The target is a protein from the Nitrospinae/Tectomicrobia group that contains a NifU C-terminal domain, a module associated with iron-sulfur cluster assembly. The binding site lies mostly on its beta strands, with helices and loops around the rim.

Target sequence: MKITEKAASKVKEIMEAHGGGFAGILLTFEGGYKLDLVKEEDAANFIKIDSPVLGVYSTAEFLSRAEAAAVDFIDEGPSSGFKVTRERKEGENLLVSQIQEIIDNEINPAVAMHGGHITLLDVEDKRVFVQMGGGCAGCGMANVTLKSGVEARLQQLDPDIEVVDTTDHASGSNPYYAPSKK

Starting minibinder, 71 residues: EEEEYFPVGLPVPVGVNEYIILLIPEPPDEDNKKYPVTIEGKKYYIVYDKDDNIYRVYDENGRLLDRKRRR

The two are predicted to dock like this:
Amino acid sequence: MKITEKAASKVKEIMEAHGGGFAGILLTFEGGYKLDLVKEEDAANFIKIDSPVLGVYSTAEFLSRAEAAAVDFIDEGPSSGFKVTRERKEGENLLVSQIQEIIDNEINPAVAMHGGHITLLDVEDKRVFVQMGGGCAGCGMANVTLKSGVEARLQQLDPDIEVVDTTDHASGSNPYYAPSKK
Amino acid sequence: EEEEYFPVGLPVPVGVNEYIILLIPEPPDEDNKKYPVTIEGKKYYIVYDKDDNIYRVYDENGRLLDRKRRR
């Protein structure tokens, strides 16, 4: 995994702003990259990744994706954030292109009639991470039916495909708001 | 102002396998107002839905990309 000096410096700034006592960052992938802070007392619960400038941690489940990640910091005046990317495995580029084409040319035109939109977030080991937005997110039961329909369509391309809907993902700990969650 | 309740921020999927964890030091609290952001030359909008207490992120064409509940 790679982290730029600019990104590492920003993480250290954030850690200081939250009172210090942090060992580094937790990098996981729950329907998309998630970045959290790791307290020094909790660091032993995670797996440390080799990183030159900052403590970086993950879990056994997400270690491969975290090790493949590159983290930079983007600062464009009023807007800033961490840019997180993953290097694709052999053969994934073709599958990503085929899935993106189906989503853009078949699925999204159909859901746009209801004000919805499907975004492709990632493809890993035949798991297709999507986010359902617009009217899809606000349509209640439509989200479950839509996920099943998207999965059925993509399984015509490759029957081993599993669609993962990130819009239902409940966060565990969230360092910016959720210290009170159990 | 260097303090932030939103240090991990709002994930913005800017491409396949490509995410910006957008930092929002002072999250907007005005209902249904577009808050423009520019990331790597591309424009996005954040809109706060006060009734549902949710931030929504849109691309420059008004397409919803993601949402996150305010805590």
């Amino acid at each position: 995994m790679k982290i730029t000096e600019k990104a590492a410096s920003k993480v250290k700034e954030i850690m200081e702003a939250h009172g210090g006592g942090f060992a580094g960052i937790l990098l996981t992938f729950e329907g998309g990259y998630k970045l959290d802070l790791v307290k020094e007392e909790d660091a032993a619960n995670f797996i440390k990744i080799d990183s030159p400038v900052l403590g970086v941690y993950s879990t056994a489940e997400f270690l491969s994706r975290a090790e493949a990640a590159a983290v930079d910091f983007i600062d464009e005046g009023p807007s800033s954030g961490f840019k997180v990317t993953r290097e694709r495995k052999e053969g994934e580029n073709l599958l990503v292109s085929q899935i993106q084409e189906i989503i853009d040319n078949e699925i999204n035109p159909a859901v746009a009639m209801h004000g919805g939109h499907i975004t492709l977030l990632d493809v890993e080991d035949k798991r297709v991470f999507v986010q359902m937005g617009g009217g899809c997110a606000g349509c209640g039961m439509a989200n479950v039916t839509l996920k099943s329909g998207v999965e059925a369509r993509l399984q015509q391309l490759d029957p081993d495909i599993e669609v993962v809907d990130t819009t239902d993902h409940a966060s565990g700990s969230n360092p910016y708001y959720a210290p009170s969650k159990k | 102002e260097e303090e932030e309740y939103f240090p991990v921020g709002l994930p913005v999927p800017v491409g396949v396998n490509e995410y910006i964890i957008l930092l929002i030091p002072e999250p907007p609290d005005e209902d249904n107002k577009k808050y423009p952001v520019t990331i790597e030359g591309k424009k996005y909008y954040i809109v706060y839905d006060k009734d549902d207490n949710i931030y929504r992120v849109y691309d420059e064409n008004g397409r919803l990309l993601d949402r996150k509940r305010r805590r």

At the start, binder Tyr19, Ile21 and Leu23 form backbone hydrogen bonds with target Val84, Phe82 and Ser80, pairing as neighboring strands do in a sheet. All structures and binding changes here are computed predictions, unconfirmed by measurement. Each design is built on the running best, initially the starting sequence, and its edits carry forward only if it takes that place.

Design 1 is p.Glu18His/p.Ile20Leu, both in the pairing strand. Binder Glu18 forms a salt bridge with target Lys83 and rests against Thr85, while binder Ile20 also touches that lysine. Predicted binding is weaker. The variant cannot be placed reliably on the target, so the cost of each edit is unknown.

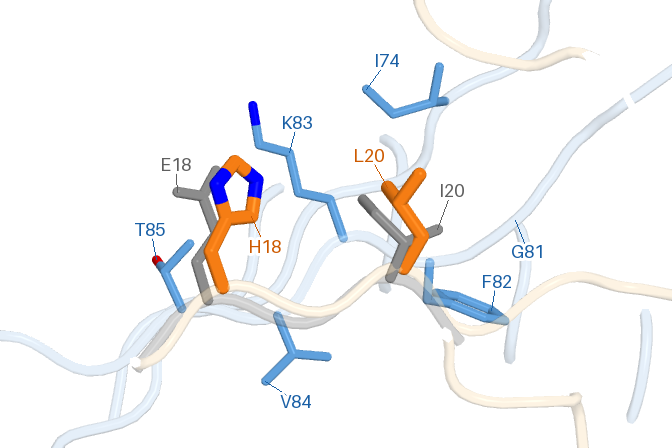
Edits p.Glu18His/p.Ile20Leu, with old side chains in gray, new ones in orange, and target residues including Lys83 and Thr85 in blue. Dashes in these pictures mark polar contacts in a single prediction; a bond that most other predictions lack is treated as absent in the text.

Design 2 makes p.Val16Glu/p.Glu18Lys/p.Val37Phe/p.Gly41Ile. In a binder loop, Val16 nestles against target Val96, Leu120 and Asp122. Glu18 pairs with target Lys83, Val37 grazes target Ser79, and Gly41 has no regular partner. This design is predicted to bind much more weakly, with no dependable bound structure. Charge repulsion is one possibility, since the edits would put an acid near target Asp122 and a lysine near target Lys83.

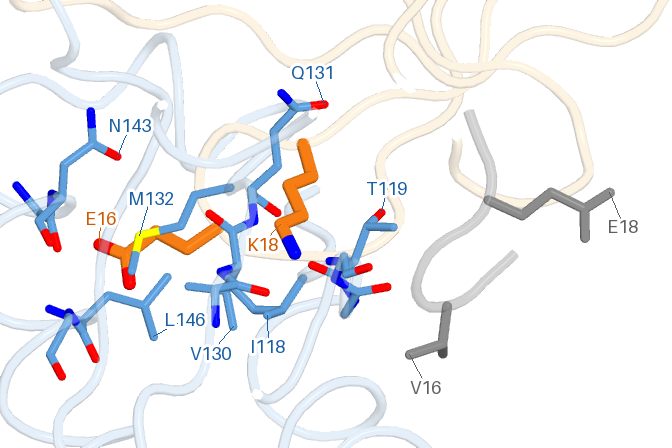
Edits p.Val16Glu/p.Glu18Lys, laid onto the earlier pose, with target residues including Leu120 and Leu121.

Design 3 combines the loop edits p.Glu3Tyr/p.Val8Pro/p.Val16Pro/p.Arg71Gln. Binder Glu3 has no lasting contact, Val8 lies against target Leu35 and Asp36, Val16 sits by target Val96 and Leu120, and Arg71 meets target Tyr177. Predicted binding is about the same. The binder shifts, loosening its contacts at positions 8 and 71. Pro16 keeps the Val96 and Leu120 packing and adds a backbone hydrogen bond to target Arg88, so gains may offset losses.

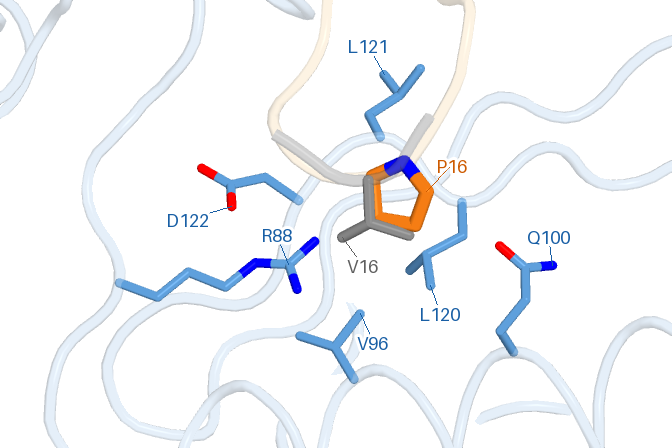
Edit p.Val16Pro among target Arg88, Val96 and Leu120.

In design 4, p.Glu4Pro/p.Phe6Ile/p.Val16Pro/p.Arg71Gln, the same edits at 16 and 71 accompany changes to Glu4 and Phe6, which make no steady contact from the binder's N-terminal loop. Predicted binding hardly moves. Pro4 now reaches target Asp42, and Ile6 touches target Phe22 while bonding to the backbone of Leu37. These additions may be canceled elsewhere, as the shifted binder loses Glu18's packing against target Lys83 and Arg63's hydrogen bond to target His117.

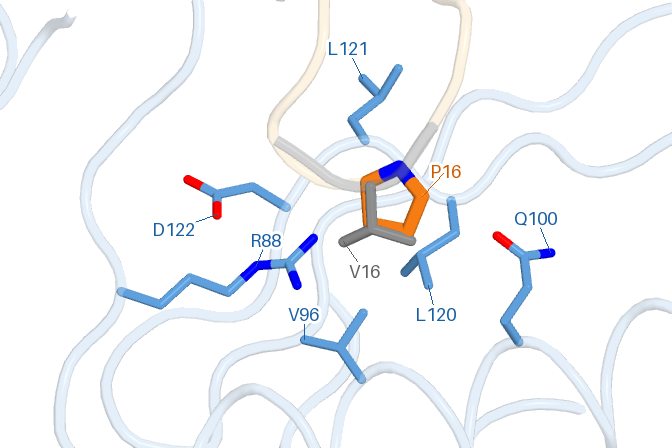
Edit p.Val16Pro with target Arg88, Val96, Leu120 and Asp122.

Design 5, p.Val8Ala/p.Ile21Ser, shrinks two hydrophobic side chains. Binder Val8 covers target Leu35 and Asp36, and Ile21 meets target Phe82 through both packing and backbone pairing. Predicted binding is far weaker, and no clear binding position emerges. Losing Ile21 is a reasonable suspect, because small, polar serine is a poor partner for an aromatic ring, though the two edits are not separated.

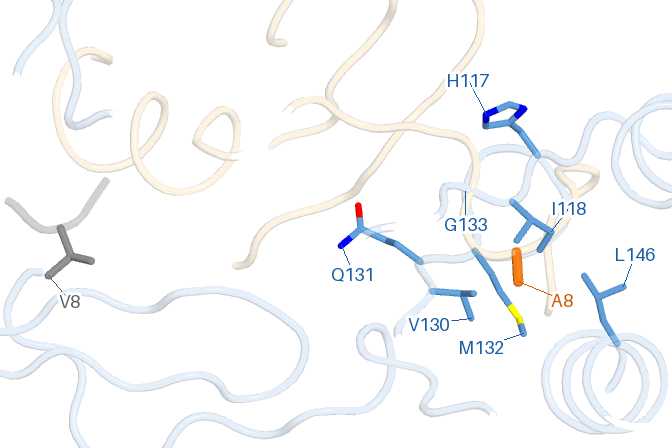
Edit p.Val8Ala, laid onto the earlier pose, with target residues including His117 and Gln131.

Design 6 is p.Val8Lys/p.Arg63Ser. It changes the same valine along with binder Arg63, a loop residue that leans on target His117 and hydrogen-bonds to it. The design is predicted to bind about as tightly as the running best. Lys8 retains contact with target Asp36, while Ser63 has no partner and binder Leu23 leaves target Ile14. The His117 contact appears dispensable here.

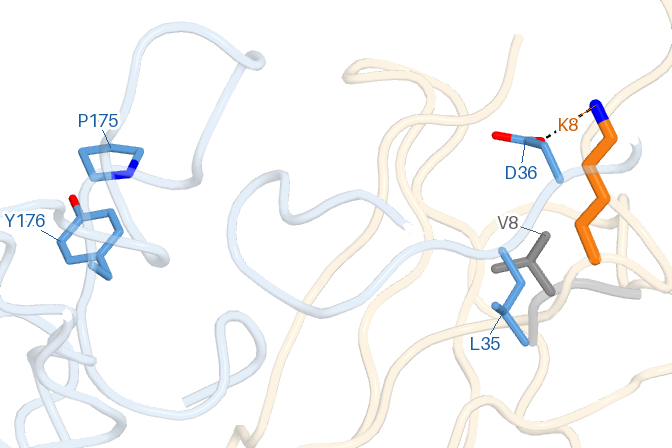
Edit p.Val8Lys beside target Leu35 and Asp36.

Design 7 brings p.Gly15Met/p.Glu18Leu/p.Asp66Tyr/p.Arg71Tyr. Binder Gly15 and Asp66 only brush target Leu121 and Gln131, respectively, while Glu18 bridges to target Lys83 and Arg71 touches target Tyr177. The result is much weaker predicted binding. Three charges disappear and a glycine gains bulk, but without a trustworthy bound structure the cause remains open.

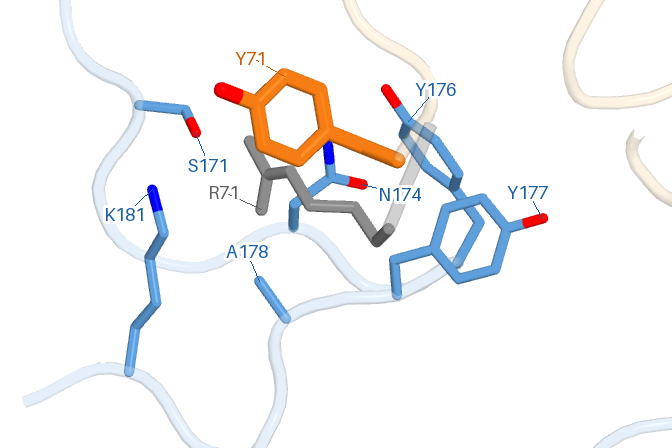
Edit p.Arg71Tyr, laid onto the earlier pose, with target Tyr176 and Tyr177.

Design 8 carries p.Phe6Trp/p.Ile39His/p.Arg63Tyr/p.Arg67Thr. Of the old binder residues, only Arg63 is well engaged, at target His117. Ile39 skims target Ile74, Arg67 skims target Thr167, and Phe6 is unpartnered. This one is predicted to bind more weakly. Its placement is uncertain, and the few old contacts do not explain the decline.

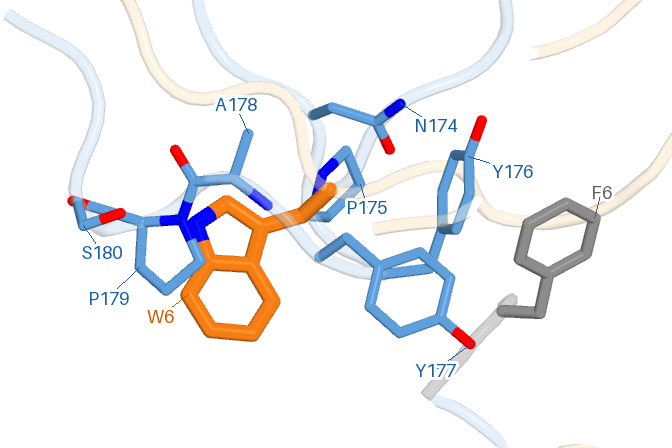
Edit p.Phe6Trp, laid onto the earlier pose, with target Pro175, Tyr176 and Tyr177.

Design 9, p.Tyr5Met/p.Arg63Thr, replaces an unengaged loop tyrosine and the arginine facing target His117. Predicted binding is essentially unchanged. In a shifted arrangement, Met5 meets target Asp36 and binder Phe6 finds target Phe22 and Lys39, while Thr63 keeps only faint contact. The N-terminal gains may make up for the arginine.

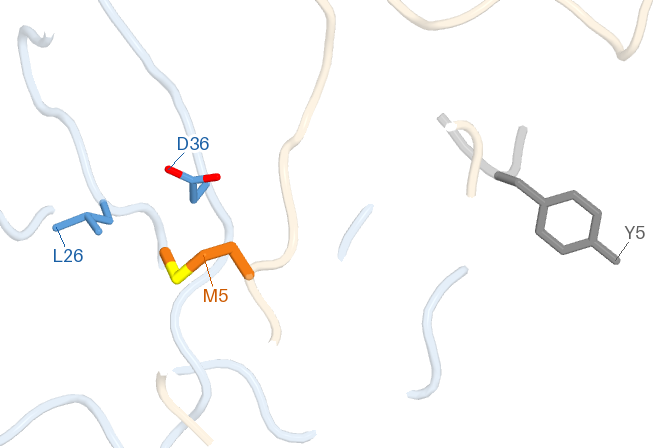
Edit p.Tyr5Met with target Leu26 and Asp36, the old binder laid onto the new pose.

Design 10 makes p.Pro7Asn/p.Val16Asp/p.Glu18Trp/p.Ile39Arg. Binder Pro7 has no regular contact, Val16 occupies the patch by target Leu120, Glu18 pairs with target Lys83, and Ile39 brushes target Ile74. It is predicted to bind far more weakly, with no reliable complex to inspect. As in design 2, an acid at position 16 may suit neither the hydrophobic patch nor target Asp122, although both designs also change Glu18.

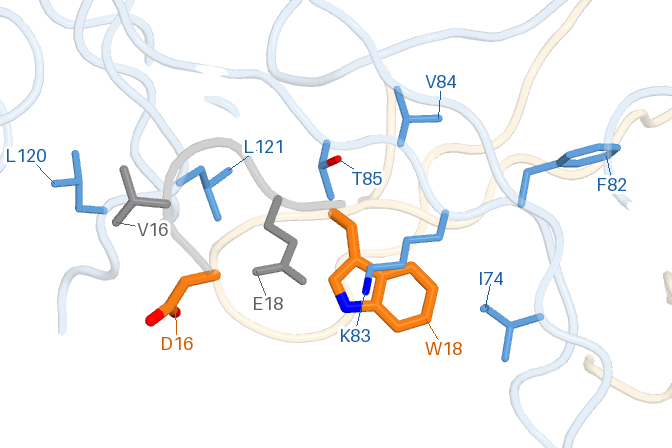
Edits p.Val16Asp/p.Glu18Trp with target Lys83, Thr85, Leu120 and Leu121.

Design 11 is p.Phe6Pro/p.Asn17Asp/p.Arg67Glu/p.Arg71Gln. Binder Asn17, just before the pairing strand, makes backbone hydrogen bonds with target Arg86 and Leu121 and also bonds to Asp122. Phe6 is free, and the two arginines lie by target Thr167 and Tyr177. Predicted binding stays level. Asp17 keeps the backbone bonds and forms salt bridges with target Arg65, Arg86 and Arg88. Repulsion from target Asp122, or the contacts lost at binder positions 67 and 71, could offset them.

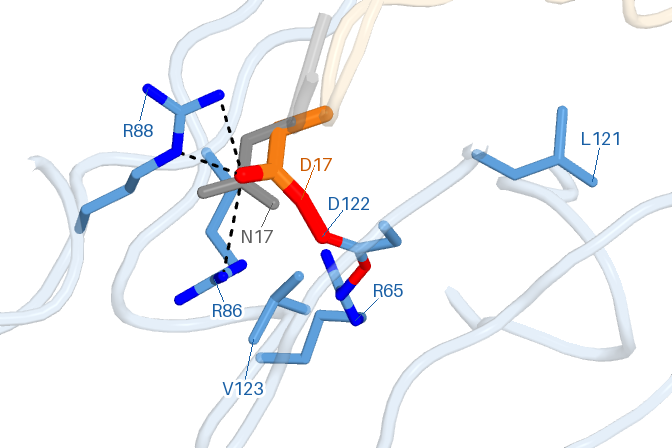
Edit p.Asn17Asp with target Arg65, Arg86, Arg88 and Asp122.

Design 12 combines p.Phe6Leu/p.Glu18Tyr/p.Tyr19Phe/p.Leu65Asp. Alongside the free Phe6 and salt-bridging Glu18, it changes binder Tyr19, which sits against target Phe29, Gly32 and Tyr33, and Leu65, which grazes target Thr119 and Gln131. There is little change in predicted binding. Leu6 engages target Phe22 and Leu37, Phe19 preserves the aromatic packing, and Asp65 hydrogen-bonds to Gln131. Tyr18 still touches target Lys83 and Thr85, but the salt bridges from binder positions 18 and 40 are gone, suggesting that other contacts can stand in for them.

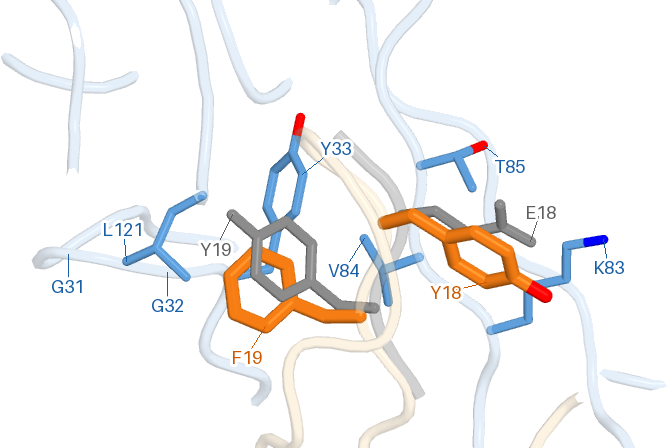
Edits p.Glu18Tyr/p.Tyr19Phe with target Tyr33, Lys83, Thr85 and Leu121.

Design 13, p.Val37Tyr/p.Leu64Tyr, alters a strand valine that just reaches target Ser79 and a loop leucine with no steady partner. Predicted binding is similar to that of the running best, still the starting sequence. Although the binder shifts, neither tyrosine engages more than the residue it replaces, which probably explains the flat result.

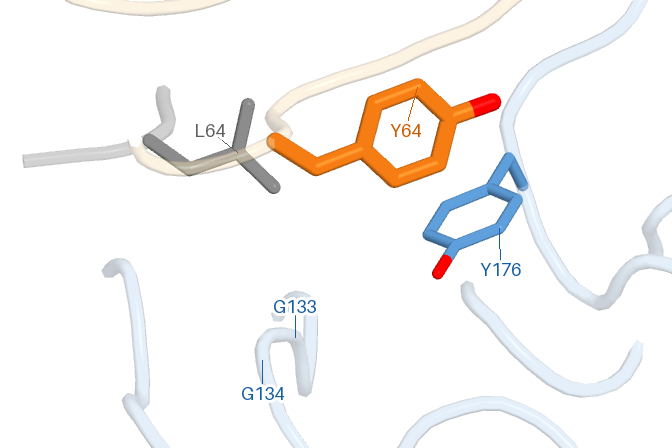
Edit p.Leu64Tyr with target Gly133, Gly134 and Tyr176.

Design 14 makes p.Glu4Pro/p.Phe6Leu/p.Pro11Ser/p.Val14Lys in the binder's N-terminal loop and first strand. None of the old residues touches the target consistently. The design is predicted to bind much more tightly and becomes the running best, carrying all four edits forward.

In the repositioned binder, Pro4 rests on target Asp42 and Phe46. Leu6 tucks against target His18, Phe22 and Leu37 and pairs with the Leu37 backbone. Ser11 hydrogen-bonds to the backbone of target Tyr33 and touches Lys34, while Lys14 stays unengaged. Binder Asp66 also gains a salt bridge to target Lys34. The likely benefit is an anchored N-terminal segment, with serine supplying a hydrogen-bond donor that proline lacks. No single edit can take the credit, and Pro4 and Leu6 have each appeared in designs with no net gain.

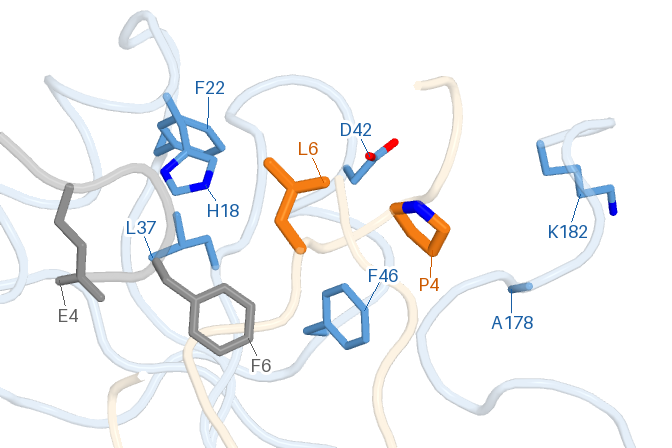
Edits p.Glu4Pro/p.Phe6Leu with target His18, Phe22, Leu37, Asp42 and Phe46, the old binder laid onto the new pose.

Design 15 adds p.Glu2Val/p.Leu22Glu/p.Lys68Tyr/p.Arg71Asn. In the new running best, binder Lys68 forms a salt bridge with target Asp36 and touches Tyr176. Leu22 brushes target Ser80 and Gly81, and Glu2 and Arg71 lack steady contacts. Predicted binding is far weaker. Val2 finds target Asn45 and Phe46 and Asn71 finds target His18, but Tyr68 disengages, and binder Pro4 and Tyr5 lose packing. The missing salt bridge may contribute, as may the new charge in the pairing strand.

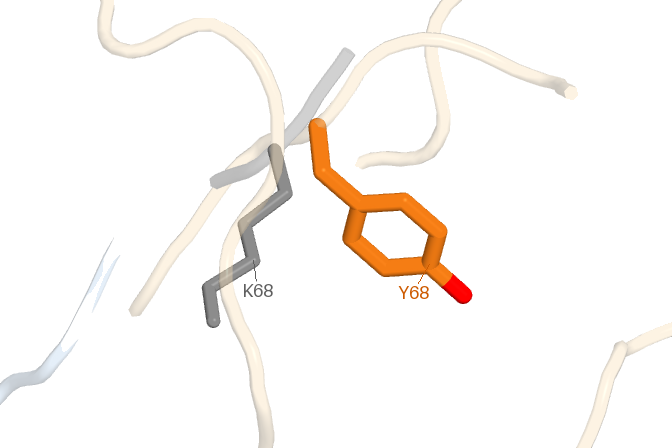
Edit p.Lys68Tyr, the old binder laid onto the new pose, with no target residue near enough to draw.

Design 16 is p.Leu6Pro/p.Leu23Tyr/p.Ile39Leu/p.Arg67Ser. Binder Leu6 fills the patch around target Phe22, and Leu23 lies against target Phe73, Ser80 and Phe82. Ile39 meets target Ile74, Glu76 and Ser80, while Arg67 skims the target's C-terminal region. Predicted binding holds about steady, so the edits are not kept. Pro6 touches only target Leu37 and, having no amide hydrogen, loses the backbone bond. The larger Tyr23 reaches target Lys10, Ile14 and Phe73 while preserving its own backbone pairing, which may compensate.

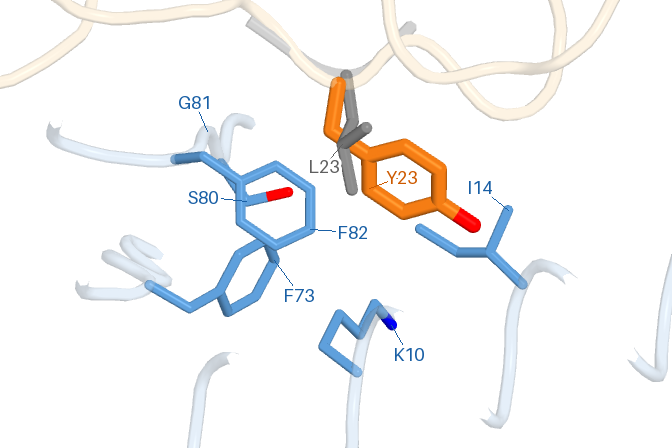
Edit p.Leu23Tyr with target Lys10, Ile14, Phe73 and Phe82.

Design 17, p.Gly9Ser/p.Asn17Gly, changes two binder loop residues. Gly9 lightly touches target Leu35, and Asn17 lies against target Arg86 and hydrogen-bonds to Asp122. The design is predicted to bind about as well as the running best, which stays in place. Ser9 makes only slight contact, and Gly17 retains the backbone bonds to target Arg86 and Leu121. The asparagine side chain therefore seems replaceable, though contacts also rearrange elsewhere.

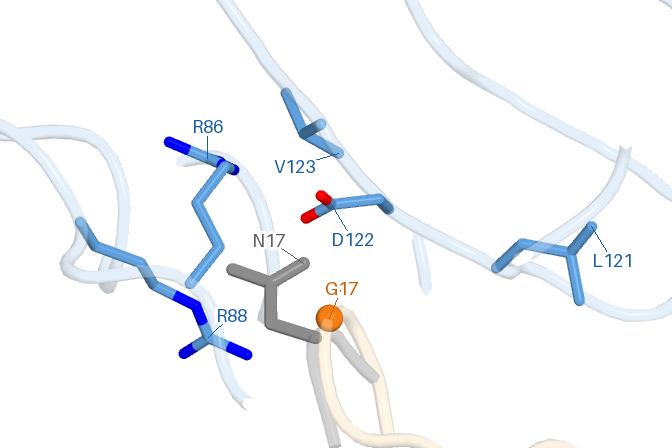
Edit p.Asn17Gly with target Arg86, Leu121 and Asp122.

Design 18, p.Gly15Asn/p.Asn17Asp, changes that same asparagine beside target Arg86 and Asp122, together with the binder glycine that grazes target Leu121. Predicted binding is stronger, and both edits join the running best. Asn15 has no lasting contact. Asp17 keeps the backbone bond to Arg86 and forms a salt bridge with target Arg88. That attraction plausibly outweighs the nearby Asp122 and some lost contacts at binder Val8 and Val16. However, Asp17 brought no net gain in design 11, so its companion edit or the altered background may matter.

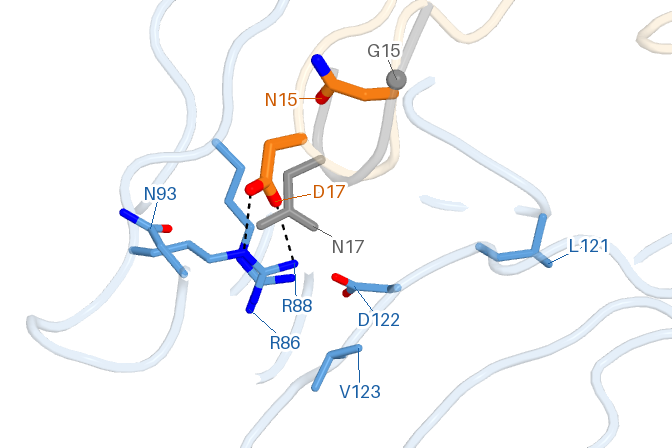
Edits p.Gly15Asn/p.Asn17Asp with target Arg86, Arg88, Leu121 and Asp122.

Design 18 is the overall best. It carries p.Glu4Pro/p.Phe6Leu/p.Pro11Ser/p.Val14Lys/p.Gly15Asn/p.Asn17Asp and is predicted to bind far more tightly than the start, with a confidently modeled interface.

Final sequence: EEEPYLPVGLSVPKNVDEYIILLIPEPPDEDNKKYPVTIEGKKYYIVYDKDDNIYRVYDENGRLLDRKRRR

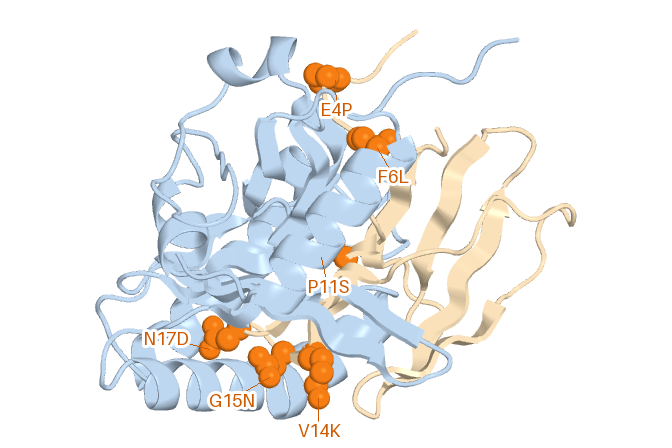
The final complex, with the target in pale blue, the binder in pale orange, and side chains that differ from the start as orange spheres.

Against this target, the predictions favor a binder that pairs its backbone with target Ser80, Phe82, Val84 and Arg86 and supports that pairing with nonpolar side chains. That means an aromatic ring at binder position 19 against target Phe29 and Tyr33, isoleucine at 21 against target Phe82, and leucine or tyrosine at 23 by target Phe73. They also favor an attached N-terminal segment, with binder Leu6 against target Phe22 and Leu37 and a small hydrogen-bonding residue, Ser11, at the target's Tyr33 backbone.

Around this core, the favored design puts acids at binder positions 17, facing target Arg88, 18 and 40, facing target Lys83, and 66, facing target Lys34, although the Lys83 bridges can be traded for other contacts. The warnings all come from combined edits and are less certain. The predictions lean against an acid at binder position 16, a small polar residue at 21, and removing Lys68 while adding a negative charge at 22.